The target was a response regulatory domain-containing protein from Sporocytophaga.

Target sequence: MKMNCVLLVDDDRVSNFITEKVLNGMGVTSMVTTAYDGKKGLDYIKYQCTDDLGTCPDLILLDINMPLIDGREFVDRYHKIPRQKESVIVVLSATELPDAEKAELRNAGVSEFLVKPLNADKINDIVQKYFVLEE

Starting minibinder sequence: SYRALLYVLASMPADDFAEFAELHKRSLLEKARQAGLLEERRAAIEQEMRDITRDRQEIQRARQ

Predicted complex (target, then binder):
């Protein structure tokens, strides 16, 4: 497997269902886990990434449009959690984000931006860039 | 886009699509209920689910 764990942070159950099915059908990760709000996503990181038990995510797919804790606040809080491993953070949105917002999020530590729905090609681009040696 | 969604759905096994359809319909009905538009939106939601099912099948047939 190119990855051991992918964390989906998204309150939209239809979106989560689609993304999970695409990931499992590709066979690129041993595990997919879902947090239905930003607090539960941050709690997952806190409890699973201290000791790197194989359940700490390699990739976080983060919906920007969550209530209560938005994507920027999630990223800021993520960086304050002690971790044994860093996750690649990819922001998901229903429509293309403005360049200024992307730049702000990139400065906060976001690696990439994808428009939903995810498909095999979009996921493969992430895998090739961050989880496969290019040589 | 709607077409991008259809290609993903067409790649799903039938059991997975059935689960998607149930989940998506429930989500649309709940959003309509919360907005106070359930009676106004019910027929349109039913038609949307029929359209998705038909359009997915057409893509699958074209791939064979």
């Amino acid at each position: 497997m190119k990855m051991n764990c992918v964390l989906l942070v998204d309150d939209d159950r239809v979106s989560n269902f689609i993304t999970e099915k695409v990931l499992n059908g590709m066979g690129v990760t041993s595990m997919v886990t879902t947090a239905y709000d930003g607090k539960k996503g941050l709690d997952y990181i806190k409890y699973q990434c201290t000791d790197d038990l194989g359940t700490c995510p390699d990739l976080i797919l983060l919906d920007i449009n969550m209530p209560l804790i938005d994507g920027r606040e999630f990223v800021d809080r993520y960086h304050k959690i002690p971790r044994q491993k860093e996750s690649v953070i990819v922001v998901l949105s229903a429509t293309e984000l403005p360049d200024a917002e992307k730049a702000e999020l990139r400065n906060a530590g976001v690696s990439e931006f994808l428009v939903k729905p995810l498909n095999a090609d979009k996921i493969n681009d992430i895998v090739q860039k961050y989880f496969v040696l290019e040589e | 886009s709607y077409r991008a969604l259809l290609y993903v759905l067409a790649s799903m096994p039938a059991d997975d699509f059935a689960e998607f359809a149930e989940l998506h319909k429930r989500s649309l009905l709940e959003k309509a209920r919360q907005a106070g538009l359930l009676e106004e939106r019910r027929a349109a939601i039913e038609q949307e689910m029929r359209d998705i099912t038909r359009d997915r099948q057409e893509i699958q047939r074209a791939r064979q």

Every structure and outcome here was a computed prediction, not a laboratory measurement.

The first variant put tryptophan in place of Leu23, which lay in the binder's second helix against the target's Arg13, Val14 and Phe17. On this prediction, binding would be far weaker, so the starting design remained the template. No reliable bound arrangement emerged, perhaps because the indole was too bulky.

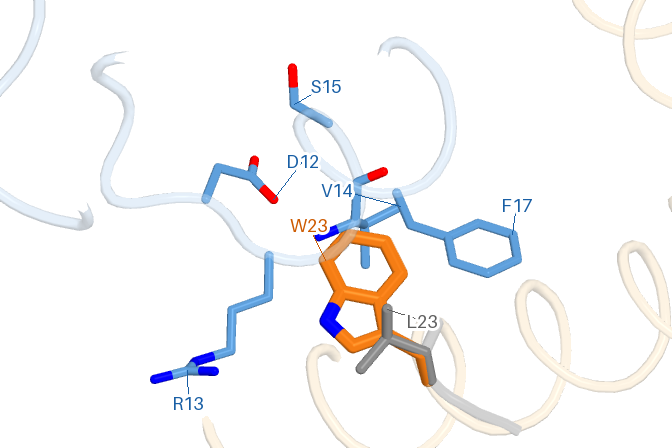
Tryptophan at binder position 23, overlaid on the earlier pose near target Arg13, Val14 and Phe17, with the old side chain gray, the new orange and target residues blue. Throughout, dashed lines are the polar contacts of just the one model drawn; only those that persist from model to model count as bonds in the text.

Next came phenylalanine in place of Val8, a first-helix residue that grazed the target's Ile18, Val22, Leu118 and Asn119. The mutation sharply reduced predicted affinity and was dropped. The binder could not be placed with confidence, suggesting too little room for a ring.

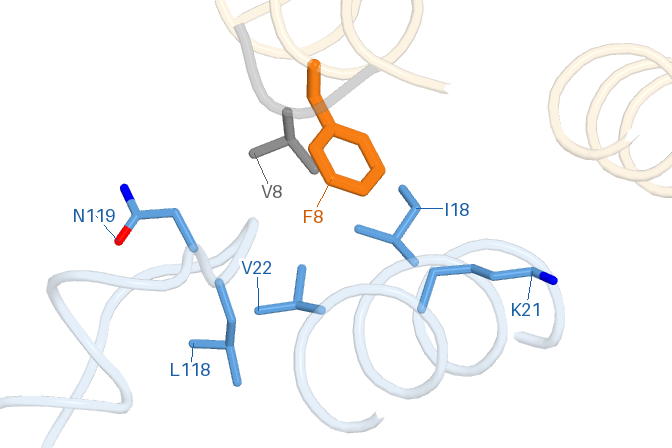
Phenylalanine at binder position 8, near target Ile18, Val22, Leu118 and Asn119.

Tyrosine was tried in place of Leu5, which lightly touched the target's Ile18 and Pro117. Modelled binding was weaker, and leucine stayed. Tyrosine packed more fully against both residues, so the contacts did not explain the loss.

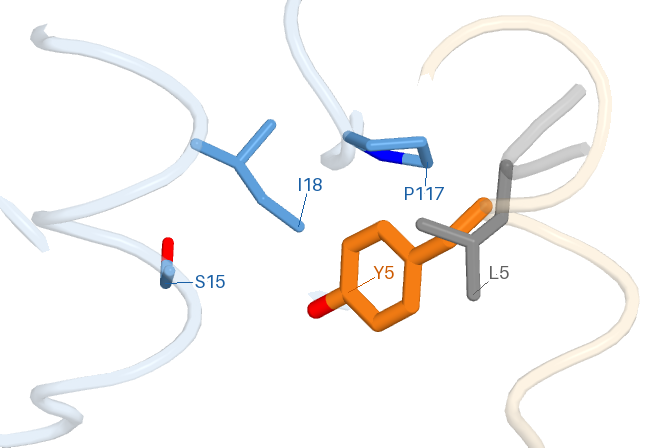
Tyrosine at binder position 5, near target Ile18 and Pro117.

Isoleucine then went in place of both Glu19, which rested on the target's Phe17, and Leu23, which met Arg13, Val14 and Phe17. The pair left a weaker predicted binder and was discarded. Both isoleucines kept these partners. Their β-branching may have suited the helix poorly, but neither could be blamed individually.

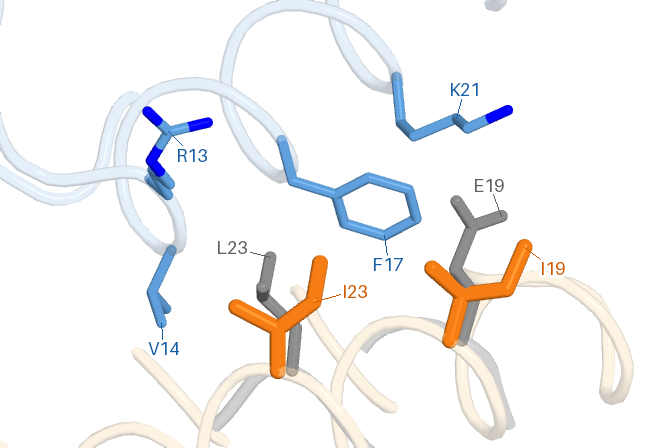
Isoleucines at binder positions 19 and 23, near target Arg13, Val14, Phe17 and Lys21.

Asparagine in place of Leu23 altered the same contact with the target's Arg13, Val14 and Phe17. It seemed to hurt modelled binding badly and was not kept. No dependable pose was found; a short polar amide was probably a poor partner for largely nonpolar surface.

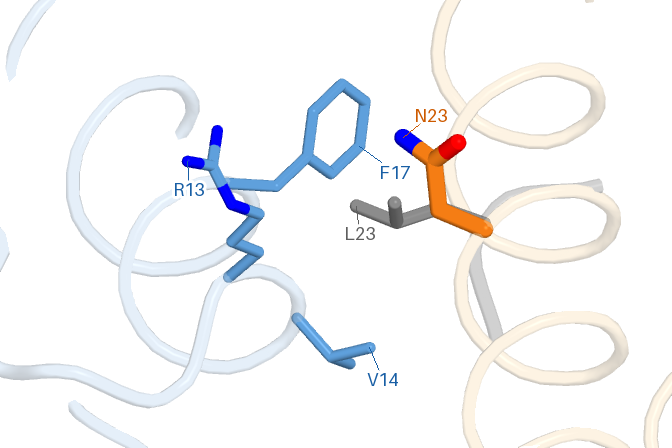
Asparagine at binder position 23, overlaid on the earlier pose near target Arg13, Val14 and Phe17.

Another variant combined glutamate in place of Asp16, which formed a salt bridge with the target's Lys21, and glutamine in place of Glu19, beside the target's Phe17. Predicted binding was little different, and the template stood. Both residues still packed against their partners, but the salt bridge disappeared, with no apparent net cost.

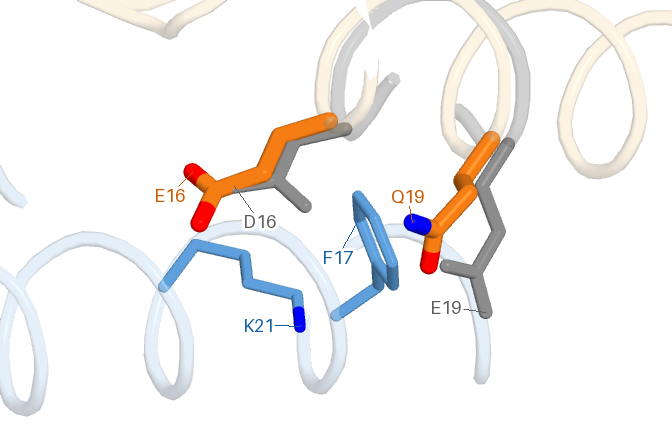
Glutamate at binder position 16 and glutamine at 19, near target Phe17 and Lys21.

Glutamine was placed in the second helix in place of His24, which only brushed the target's Val14. The mutation enhanced predicted affinity, and this variant became the template. Glutamine packed against Val14, its flexible chain perhaps settling where the rigid imidazole could not.

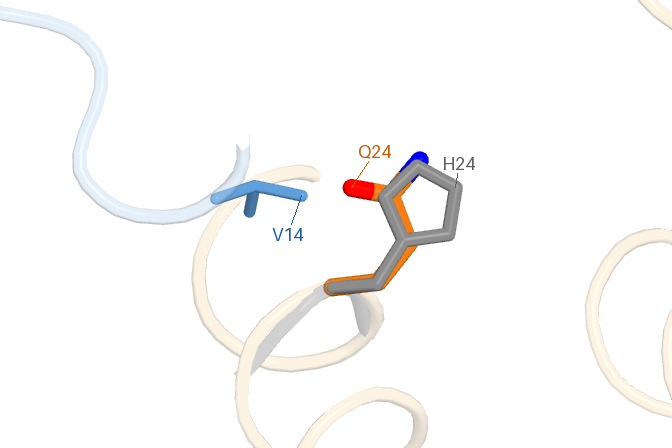
Glutamine at binder position 24, near target Val14.

Glutamate in place of Asp16, the salt-bridge partner of the target's Lys21, was then tested alone. Computed binding was much weaker, and aspartate stayed. Glu16 touched Lys21, but the salt bridge passed to the binder's Glu19. The longer side chain apparently misplaced its charge. The earlier paired variant had tolerated this, possibly because it lacked Glu19, though it also had a different template.

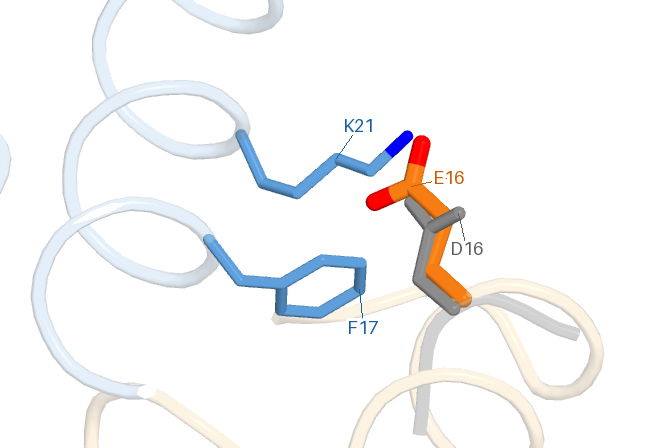
Glutamate at binder position 16, near target Phe17 and Lys21.

Phenylalanine in place of Val8 was revisited, with valine now resting against the target's Asn119. The swap left a far weaker predicted binder and was rejected. Again no convincing pose emerged, consistent with crowding in either template.

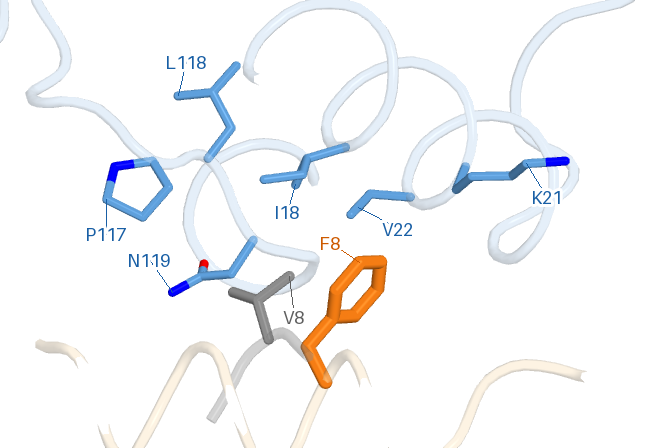
Phenylalanine at binder position 8, near target Ile18, Val22, Pro117 and Asn119.

Methionine followed in place of Leu23, still against the target's Arg13, Val14 and Phe17. It seemed to hurt modelled binding, so leucine remained. Methionine reached the same residues, suggesting that leucine's shape mattered as well as its hydrophobicity.

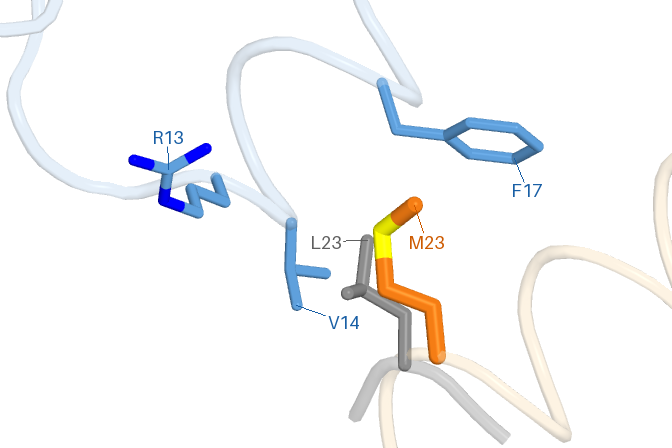
Methionine at binder position 23, near target Arg13, Val14 and Phe17.

Isoleucine in place of Glu19, the neighbor of the target's Phe17, was next tested alone. On this prediction, binding would be about the same, and the template was unchanged. Isoleucine kept the Phe17 contact, while the binder's Leu23 lost its packing on Val14. Position 19 apparently needed no charge, which pointed to Ile23 as the likelier liability in the earlier isoleucine pair.

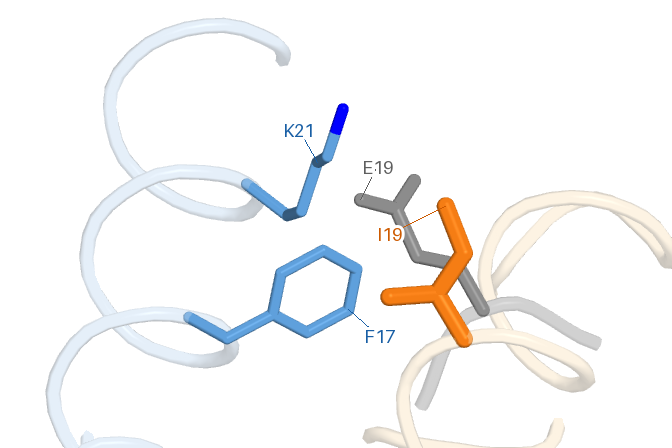
Isoleucine at binder position 19, near target Phe17 and Lys21.

Phenylalanine in place of Leu23 brought a ring to the target's Arg13, Val14 and Phe17. It greatly reduced predicted affinity and was set aside. As with tryptophan, the binder's placement became uncertain, and the site seemed unable to accommodate an aromatic side chain.

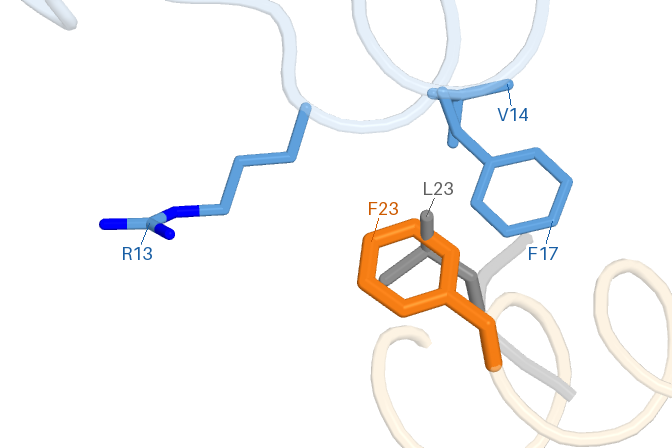
Phenylalanine at binder position 23, near target Arg13, Val14 and Phe17.

Tyrosine was introduced in place of Ala4, a first-helix residue lying against the target's Pro117. Modelled binding was far weaker, and the mutation was dropped. No trustworthy complex resulted; the rigid ring may have obstructed the helix's approach to the target's loop.

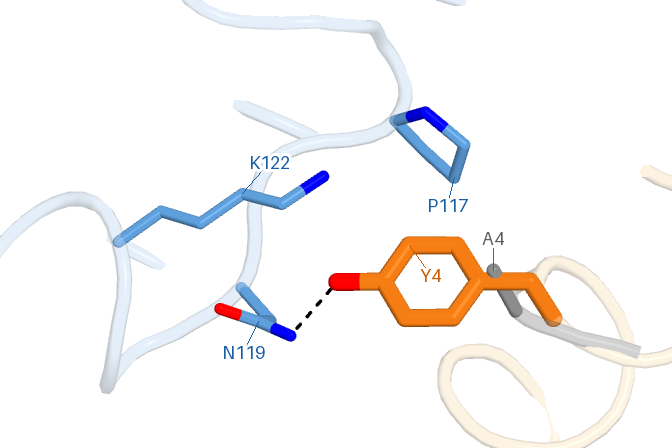
Tyrosine at binder position 4, near target Pro117, Asn119 and Lys122.

The next variant carried isoleucine in place of Val8, which packed against the target's Asn119, and lysine in place of Leu37, a third-helix residue without steady target contact. Together they made a stronger predicted binder, which became the template. Ile8 reached Ile18 and Pro117 as well as Asn119, although the binder's Ala4 lost Pro117. Lys37 stayed off the interface. One extra carbon at position 8 plausibly filled space that a ring overfilled, but neither mutation was tested alone.

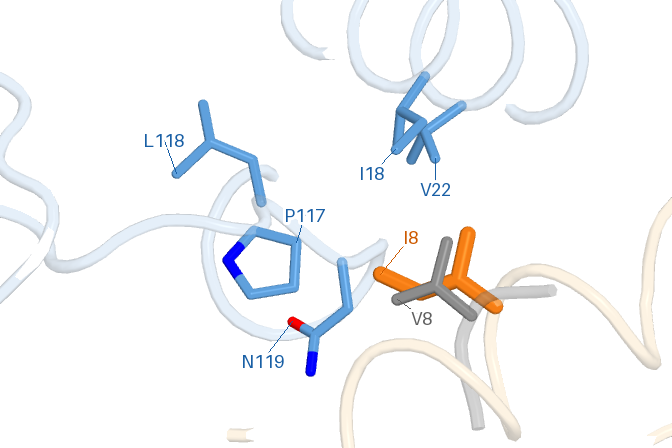
Isoleucine at binder position 8, near target Ile18, Pro117 and Asn119.

Phenylalanine was tried in place of Met12, a binder loop residue then touching the target's Phe17, Ile18 and Lys21. It seemed to help modelled binding and was carried forward. The ring packed against Ile18 and Lys21 but not Phe17, and the binder's Ile8 lost Ile18. The gain may have reflected a better fit against isoleucine and the lysine's hydrocarbon stem, rather than wider contact.

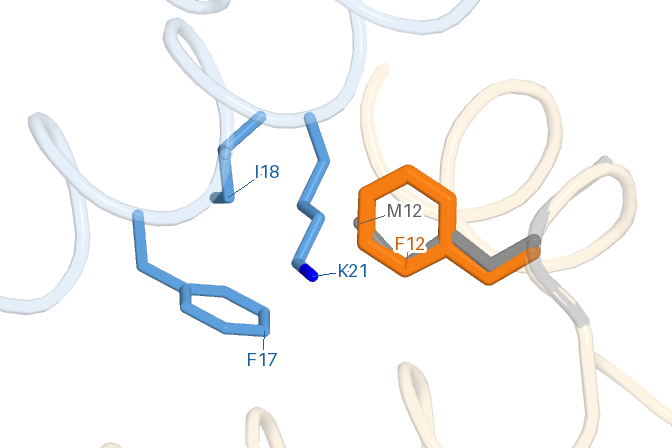
Phenylalanine at binder position 12, near target Phe17, Ile18 and Lys21.

Alanine went in place of Gln34, a second-helix residue with no lasting target contact. Predicted binding was essentially unchanged, and glutamine was retained. Alanine also stayed clear of the target, which probably explained the indifference.

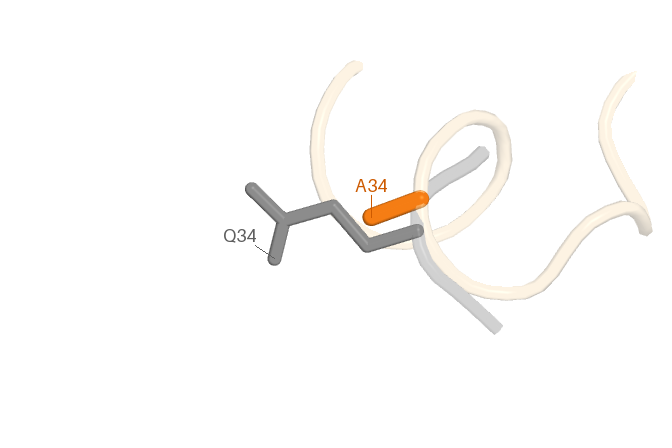
Alanine at binder position 34, with no target residue close enough to be drawn.

Glutamate was put in place of Ala4, which in this template again lay against the target's Pro117. The mutation enhanced predicted affinity and was kept. Glutamate preserved that contact and added a salt bridge to the target's Lys122. Unlike tyrosine, it could apparently bend past the proline and offer a complementary charge.

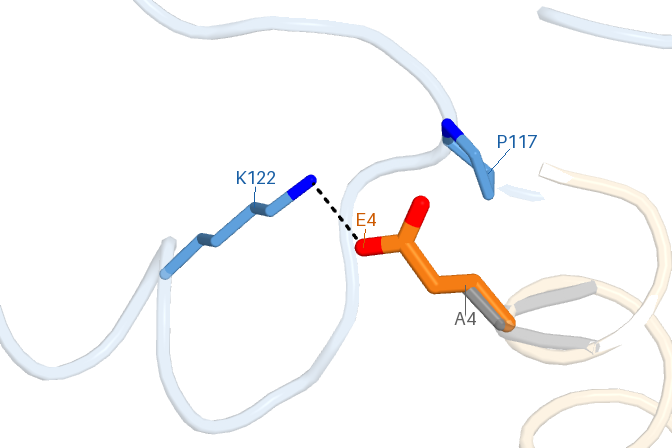
Glutamate at binder position 4, near target Pro117 and Lys122.

This variant was the best overall, carrying Glu4, Ile8, Phe12, Gln24 and Lys37. Its interface was modelled with confidence, and its predicted binding was far stronger than that of the starting design.

Final sequence: SYRELLYILASFPADDFAEFAELQKRSLLEKARQAGKLEERRAAIEQEMRDITRDRQEIQRARQ

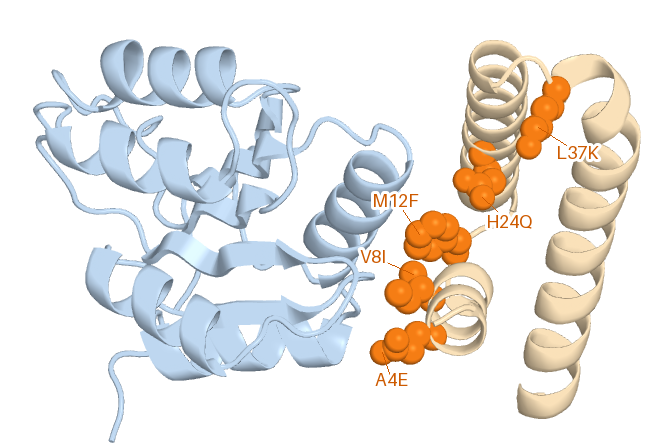
The final complex, with the target pale blue, the binder pale orange and the side chains that differ from the start as orange spheres.

Overall, the predictions favored closely fitting nonpolar side chains over the target's Val14, Phe17, Ile18 and Pro117, with acidic partners for its nearby lysines. On the binder, that meant isoleucine at position 8 against Pro117 and Asn119, phenylalanine at 12 against Ile18 and Lys21, and leucine at 23 against Phe17. The binder's Phe20, never varied, covered Val14, Phe17 and Ile18. Glutamate at 4 paired with Lys122, and the shorter aspartate at 16 with Lys21. Position 19 touched Phe17 but tolerated different chemistry. Glutamine was preferred to histidine at 24, although its Val14 contact was not evident in the final model.

The predictions disfavored the aromatic rings tried at binder positions 4, 5, 8 and 23, every tested replacement for Leu23, and lengthening Asp16 while Glu19 was present. Fit and charge placement appeared to matter more than added bulk.